# Reading a nanobody interface one side chain at a time

The target is holo-[acyl-carrier-protein] synthase: MLSTGIDIIEIERIKKTINRYGNKFLNRIYSEKEIDYCHSKSNPYPSYAVRFAAKEAYIKYNEGLNGLNFKDIEIRNNQNGKPLLYIKGKKKKCSISLSHSRKNAVAVVIGGKN

The starting binder is a 122-residue nanobody: QVQLQESGGGLVQAGGSLRLSCAVSGSNFSIYMMGWYRQAPGKQREFVASITPGGNTLYRDSVKGRFTISRDNAKNTVYLQMNSLKPEDTAVYYCNAIDNSGPVYSPDDDYWGQGTQVTVSS

Structure prediction before any mutation:
């Protein structure tokens, strides 16, 4: 039996939050690895926004935070650029996919619930 | 115990330049995510620029292309080069250090300097 989570977010919302709160917001929401990845982009805001959406999608898939912080829900990219999900440093078998347009970022999480 | 000391503020004419420095004492400078913030009188403190341990940078839109954040891990110092200054850049500028490897609930991982005044006259 598959379970799913999906989330969509306006990139501008994340951009405004970062422009206001900076590193404090980033450190609350994203891991060190995620920050290094996103900061390395010429335009980092879509990368931050889609990772925020991925964390929200995981929360929907997981039916809540269940004691996790957003930072514990970590998106890492393999050498081919495929996003993989890690929870408290442990790789999860569920699959994620990330996409963004100019204005919006979307993420989906799919996996078995058994 | 990490201490941050800003310097390099002052009075400058619009269109001018200033270079701010933030000397960090204590240990672990090379692992901190460093940032500059500013606060004008009667306004909330706002983010200006960020630099990761690896040297990757992010800027608020209103300063991108005019300001450059950099770090020298050998000197435990972060810099803010401020070019094409405008009166709206007038504020107290604060240096910030944060360890982003641990849980967010530890306020001891978030360190601030006392600030340096930048005044841009028209």
């Amino acid at each position: 039996m598959l379970s799913t989570g999906i989330d969509i977010i306006e990139i501008e919302r994340i951009k405004k939050t970062i422009n206001r709160y900076g590193n404090k917001f980033l450190n609350r929401i994203y891991s060190e690895k995620e920050i290094d990845y996103c900061h390395s982009k010429s335009n980092p805001y879509p990368s931050y926004a889609v990772r925020f959406a991925a964390k929200e999608a995981y929360i929907k898939y997981n039916e809540g935070l269940n004691g996790l912080n957003f930072k514990d829900i970590e998106i890492r990219n393999n050498q081919n650029g495929k996003p993989l999900l890690y929870i408290k440093g442990k790789k999860k078998k569920c699959s994620i996919s990330l996409s963004h347009s100019r204005k919006n970022a979307v993420a989906v999480v799919i996996g078995g619930k058994n | 115990q990490v201490q941050l000391q800003e310097s390099g503020g002052g009075l400058v004419q619009a269109g001018g330049s200033l270079r701010l420095s933030c000397a960090v004492s204590g240990s672990n400078f090379s692992i901190y995510m460093m940032g500059w913030y500013r606060q004008a009188p009667g306004k909330q403190r706002e983010f200006v620029a960020s630099i990761t341990p690896g040297g990757n940078t992010l800027y608020r839109d209103s300063v991108k292309g005019r300001f450059t954040i950099s770090r020298d891990n050998a000197k435990n110092t972060v810099y803010l080069q401020m070019n094409s200054l405008k009166p709206e850049d007038t504020a107290v500028y604060y240096c910030n250090a944060i360890d982003n490897s641990g849980p967010v609930y530890s306020p001891d991982d978030d360190y601030w300097g006392q600030g340096t005044q930048v005044t841009v006259s028209s």

The site is largely helical. It includes the target's stretch from K15 to R28, a second from Y30 to Y48, and N69, K71 and D72. The nanobody meets it with all three CDR loops and part of its framework. Numbering runs sequentially along each chain and follows no antibody scheme.

Every structure and binding effect described here is computed, and none is measured. Each variant makes a single substitution in the template, the best binder so far, and is compared with it.

## 1. What does M33L do in CDR1?

M33L is a better predicted binder and becomes the template. Leucine lies against the target's N23 and I35, just as methionine does, but is less flexible and may fit more snugly. Elsewhere, binder Y37 gains a hydrogen bond to the backbone of target K24, and binder Y105 settles against target N27.

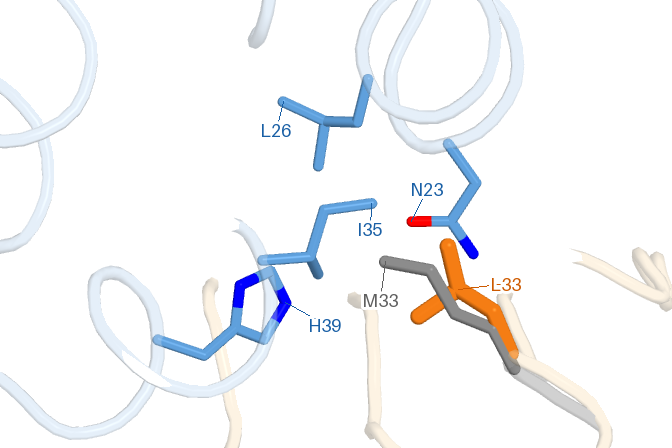
M33L is shown near N23, L26, I35 and H39, with the old side chain gray, the new one orange and target residues blue. Each close-up shows one of several predicted models, with close polar atoms joined by dashes; the text counts only contacts that most of the models share.

## 2. How does I98V fare in CDR3?

It ranks about level, so isoleucine stays. Valine, one carbon shorter, keeps the contact with target N27 but no longer reaches N23. Binder Y37 also loses its bond to target K24, at no evident cost.

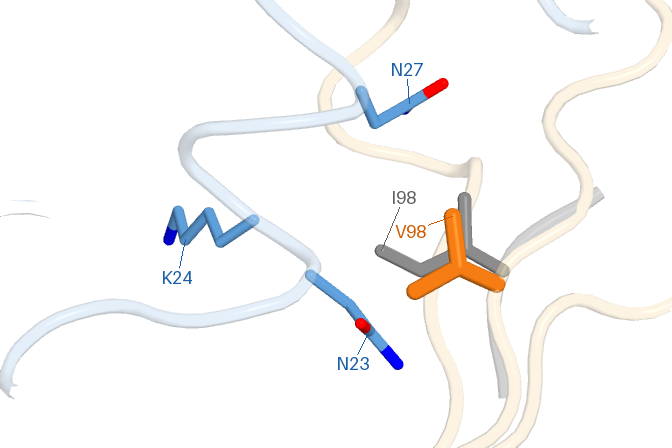
I98V is shown with target N23, K24 and N27.

## 3. What follows from G35L in CDR1?

G35L scores far below the template and is dropped. Glycine only grazes target N23, and with leucine the complex cannot be modelled confidently. Crowding is a plausible cause, though there are no reliable contacts to confirm it.

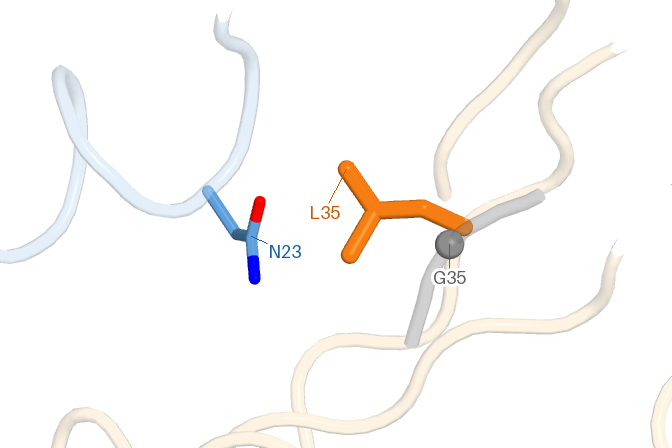
G35L is shown beside target N23.

## 4. What about G54R in CDR2?

The predicted effect is positive, and R54 joins L33 in the template. Glycine has no lasting contact with the target, whereas arginine rests against its D36 and forms a salt bridge. Binder T52 gains a hydrogen bond to the same aspartate. Pairing this negative charge with a positive one probably explains the gain.

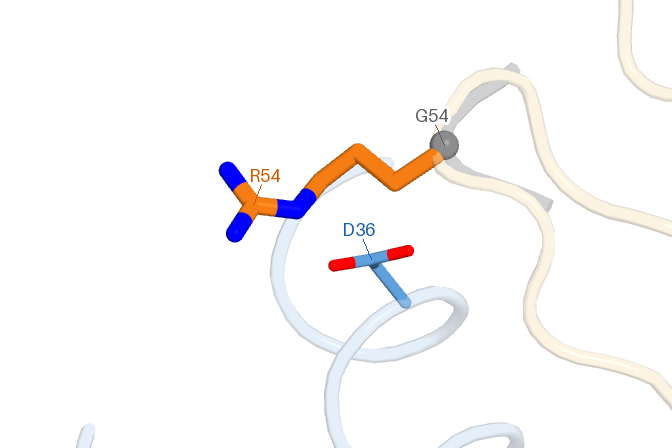
G54R is shown with target D36.

## 5. How does V104Q compare in CDR3?

The ranking hardly moves, and valine remains. Glutamine turns a glancing contact with target N69 into a hydrogen bond, while binder Y37 loses its bond to target K24. A surface hydrogen bond often adds little, since water can satisfy the same groups.

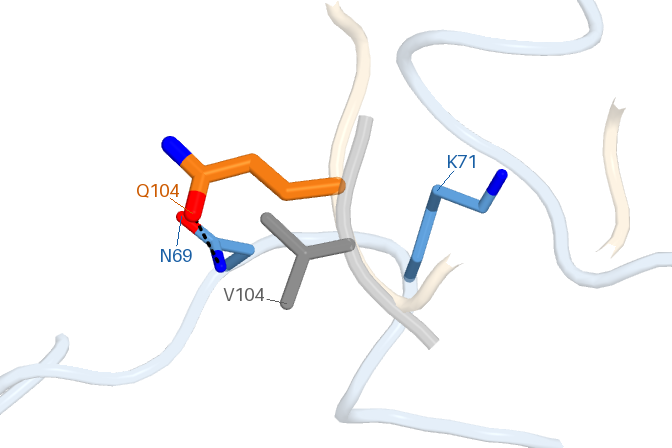
V104Q is shown with target N69 and K71.

## 6. What happens with L58I in CDR2?

L58I scores on a par with the template and is not adopted. Leucine touches the target's I18, H39, P44, Y45 and Y48, while isoleucine retains only H39 and P44. Binder Y37 loses its bond to target K24, and binder R60 its packing against target N19. The smaller hydrophobic footprint apparently suffices.

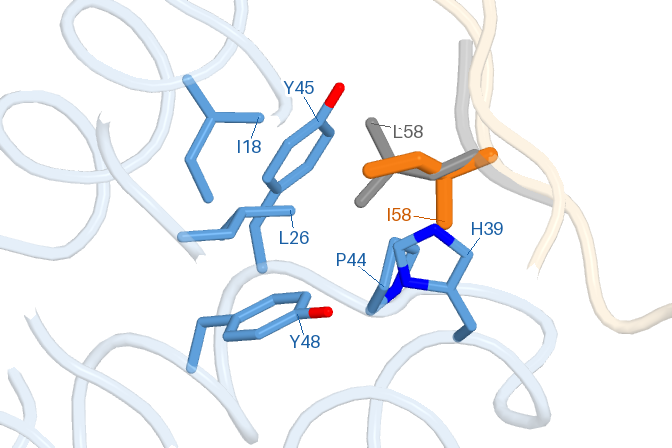
L58I is shown among target I18, L26, H39, P44, Y45 and Y48.

## 7. And L58N at the same position?

This variant is a much poorer predicted binder, so leucine stays. Of leucine's partners, asparagine keeps only target H39. It is similar in size but polar, and since isoleucine is tolerated, this largely nonpolar patch seems to need a hydrophobic side chain.

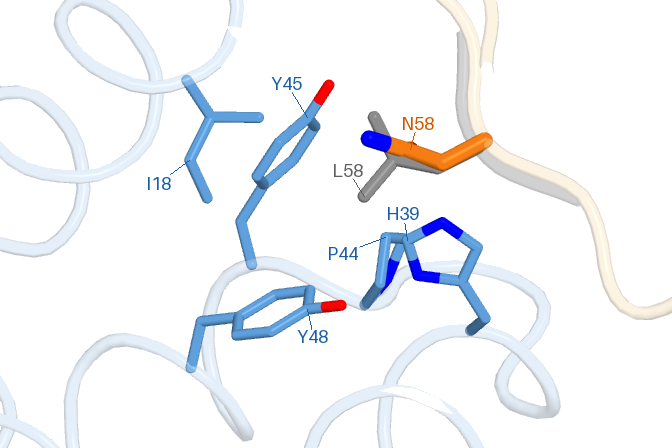
L58N is shown among target I18, H39, P44, Y45 and Y48.

## 8. Where does L33P rank?

It ranks far worse and is discarded. Proline gives up leucine's packing against target N23 and I35, merely brushing N23 and N27. Binder T52 gains contact with target D36, but binder S50 and L58 lose packing against target H39 and Y48 respectively, and binder D110 loses its salt bridge to target K24. The ring is probably too short for the space and may distort CDR1.

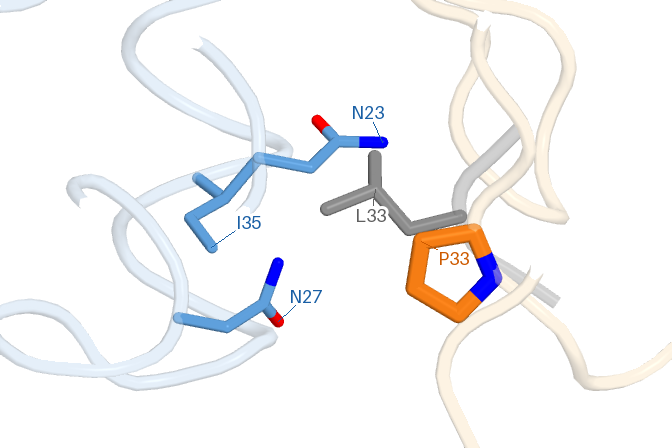
L33P is shown with target N23, N27 and I35.

## 9. What does Y59E do in CDR2?

Y59E scores above the template and is carried forward with L33 and R54. The backbone hydrogen bond from binder Y59 to target Y45 fades to a faint contact, and binder L58 loses target Y45 and Y48. Binder F47, meanwhile, gains packing against target Y21. These changes do not clearly explain the improvement.

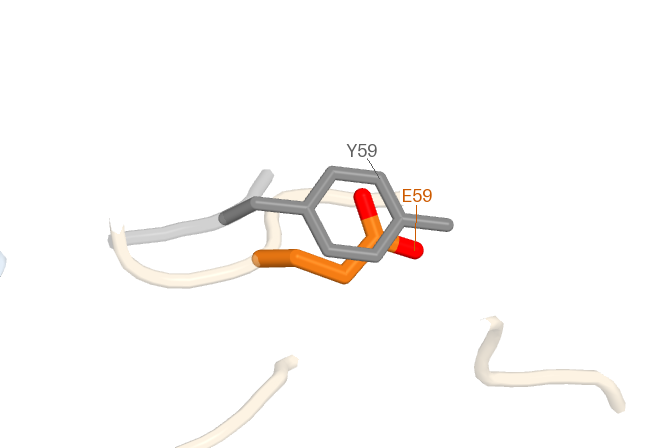
Y59E is shown with no target residue near enough to draw.

## 10. How does Y105W fare in CDR3?

The predicted effect is neutral, and tyrosine is kept. Tryptophan still lies against target N27 and R28 but loses K71, while binder D110 adds packing against target K24. Either aromatic ring seems to cover this surface adequately.

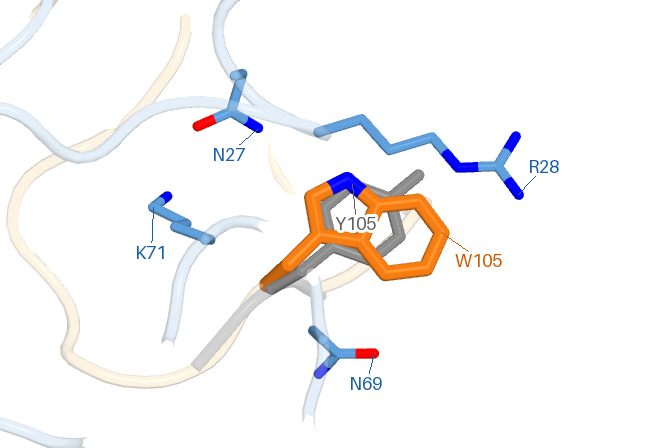
Y105W is shown with target N27, R28, N69 and K71.

## 11. What comes of G35A in CDR1?

It ranks alongside the template, which keeps glycine. Both residues just skim target N23. Binder K64 gains a hydrogen bond to the backbone of target S42, and binder Y105 loses target R28. Taken with G35L, this suggests room for a methyl group but not for a bulky side chain.

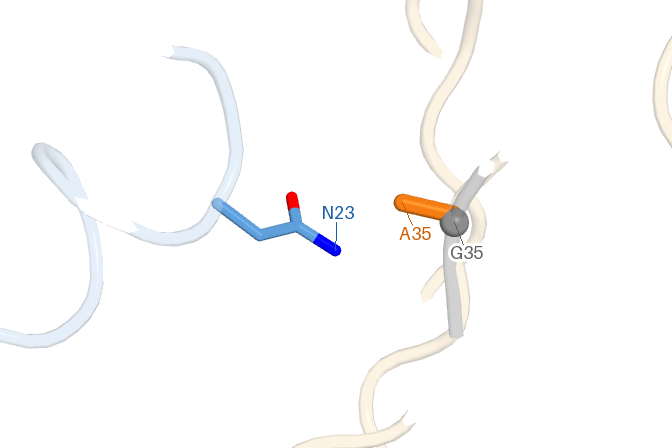
G35A is shown beside target N23.

## 12. What about G102A in CDR3?

G102A is neither a better nor a poorer predicted binder and is left out. Alanine, like glycine, makes only marginal contact with target K71, so the added methyl seems to have little to pack against.

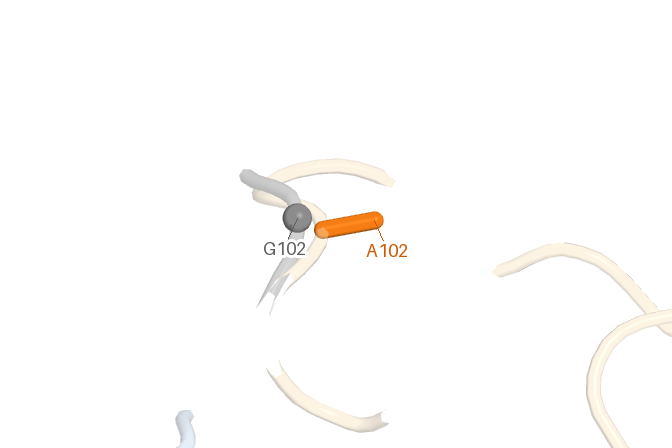
G102A is shown with no target residue in drawing range.

## 13. How does V104S compare?

The variant scores about the same, so valine stays. Valine brushes target N69 and K71, and serine only K71. Binder N100 loses its hydrogen bonds to target N27 and the E32 backbone without an apparent penalty. With glutamine also neutral, position 104 looks permissive.

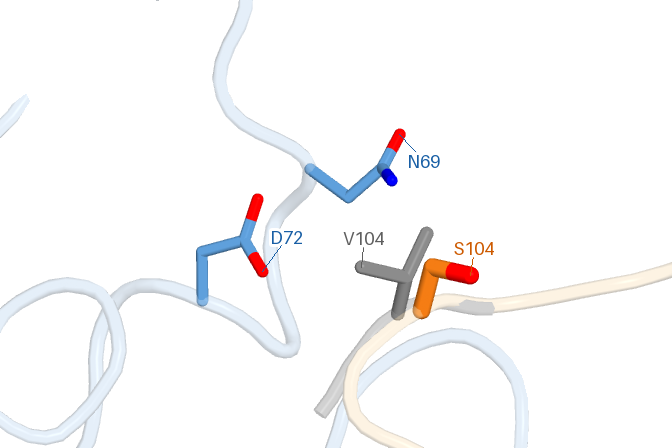
V104S is shown with target N69 and D72.

## 14. What does T57K do in CDR2?

It makes no clear difference to the ranking and is not kept. Lysine, like threonine, only skims target H39, and its charge finds no partner. Binder K64 gains a bond to the backbone of target S42, while binder F47 loses target Y21.

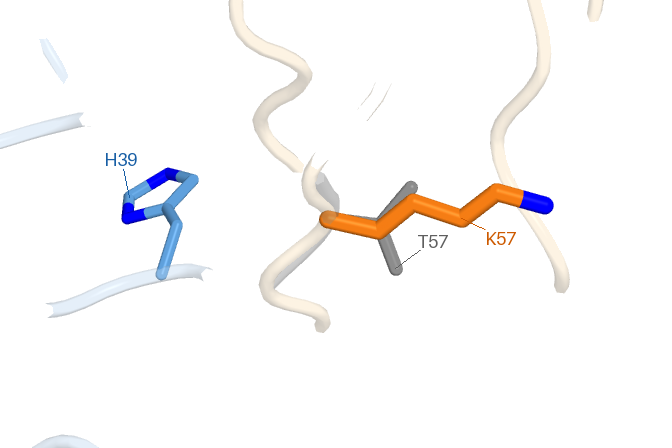
T57K is shown beside target H39.

## 15. What follows from D110K in CDR3?

D110K ranks roughly level, and aspartate remains. The salt bridge to target K24 disappears, lysine finds no stable contact, and binder Y105 loses target N27. That even a charge reversal is tolerated suggests the bridge contributes little.

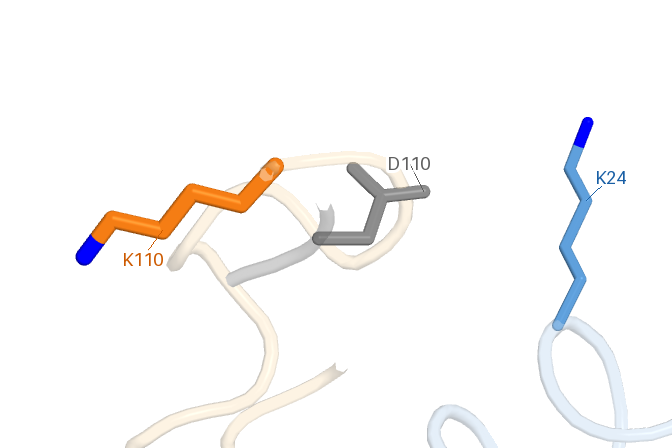
D110K is shown with target K24.

## 16. Where does P103E in CDR3 rank?

It ties, more or less, with the template, which keeps proline. Both residues sit at the fringe of target K71 and D72. Glutamate could in principle pair with that lysine, but no salt bridge appears.

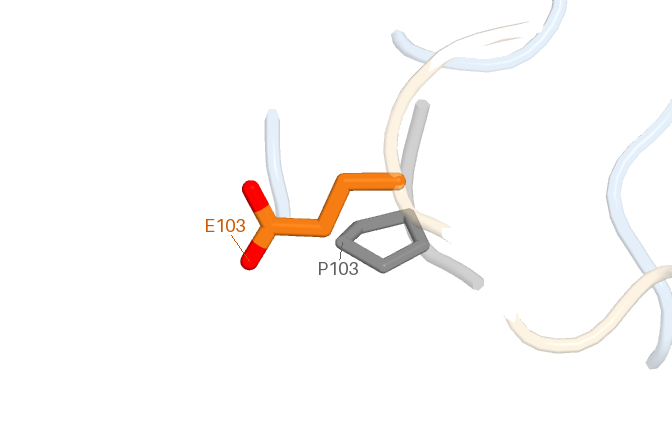
P103E is shown with no target residue close enough to include.

## 17. What happens with L33Y?

The predicted effect is strongly negative, so leucine is retained. Tyrosine keeps target I35 but trades N23 for E32. Binder S50 and T52 lose packing against target H39 and I35 respectively, and binder N100 swaps its bond to the target's E32 backbone for one to K71. The ring is probably too bulky and displaces its neighbours.

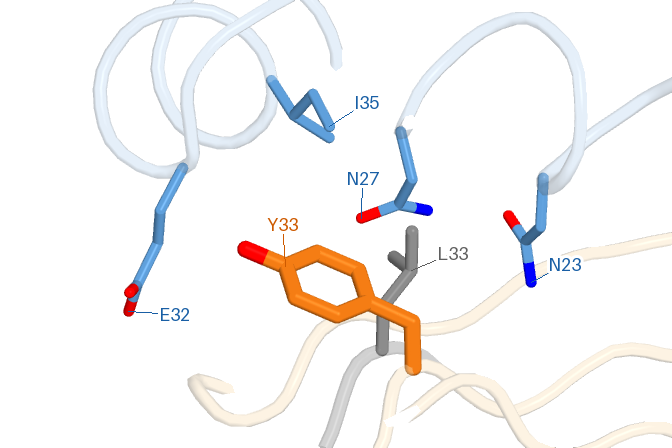
L33Y is shown with target N23, N27, E32 and I35.

## 18. And L33D?

Aspartate scores far below leucine and is set aside. It hydrogen-bonds to target N27 but abandons the packing against N23 and I35. Binder S50, T52 and N100 lose the same contacts as with tyrosine. A short, charged side chain seems a poor match for the target's nonpolar I35.

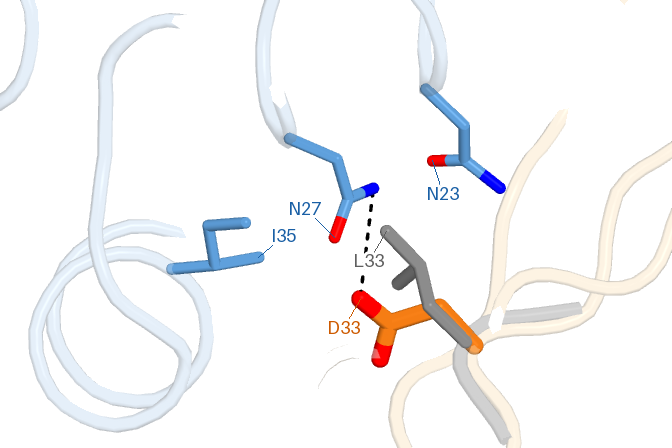
L33D is shown with target N23, N27 and I35.

## 19. How does S106G fare in CDR3?

The ranking is essentially unchanged, and serine stays. Its slight contact with target N27 vanishes with glycine, as does binder Y105's packing on that residue. Neither appears essential.

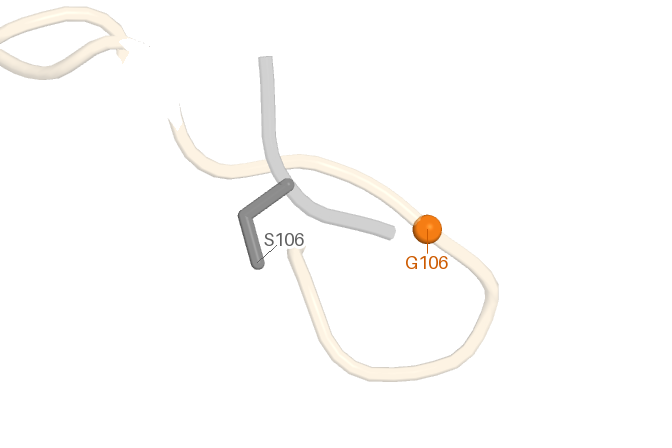
S106G is shown with the old binder laid onto the new pose and no target residue near enough to draw.

## What does this target want from a binder?

The best design carries M33L, G54R and Y59E. It is a far better predicted binder than the starting nanobody, and its interface is modelled with confidence.

Its sequence is: QVQLQESGGGLVQAGGSLRLSCAVSGSNFSIYLMGWYRQAPGKQREFVASITPRGNTLERDSVKGRFTISRDNAKNTVYLQMNSLKPEDTAVYYCNAIDNSGPVYSPDDDYWGQGTQVTVSS

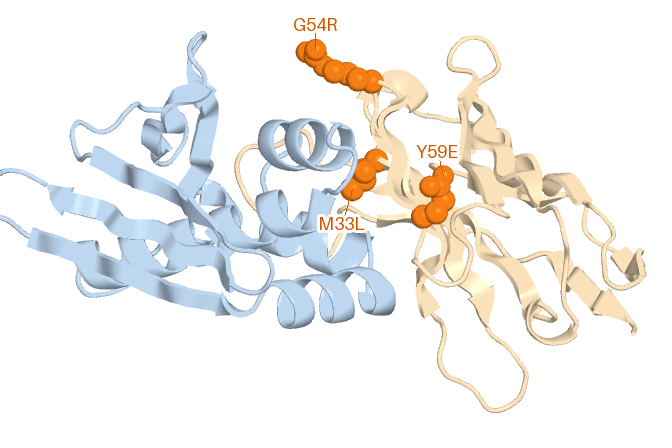
The final complex is shown with the target pale blue, the binder pale orange and the side chains that differ from the start as orange spheres.

The predictions favor a medium-sized aliphatic side chain at binder position 33, ideally leucine, against target N23 and I35. At binder position 58 they favor leucine or isoleucine, against target H39 and P44. Arginine at 54 is preferred to glycine and pairs with target D36. Glutamate at 59 is preferred to tyrosine, for unclear reasons.

Around these, binder Y37, Q44, F47, R60 and D61 engage the target between K15 and K24. Binder M34 and S50 bond to target N23, while binder S50, T52 and N56 surround target H39. None of these is varied here, so their individual importance is unknown. CDR3 tolerates every substitution tried, but gains from none.

The predictions argue against proline, tyrosine or aspartate at binder position 33, and against a polar residue such as asparagine at 58. They also favor keeping binder position 35 small, as glycine or alanine, and avoiding bulk such as leucine there.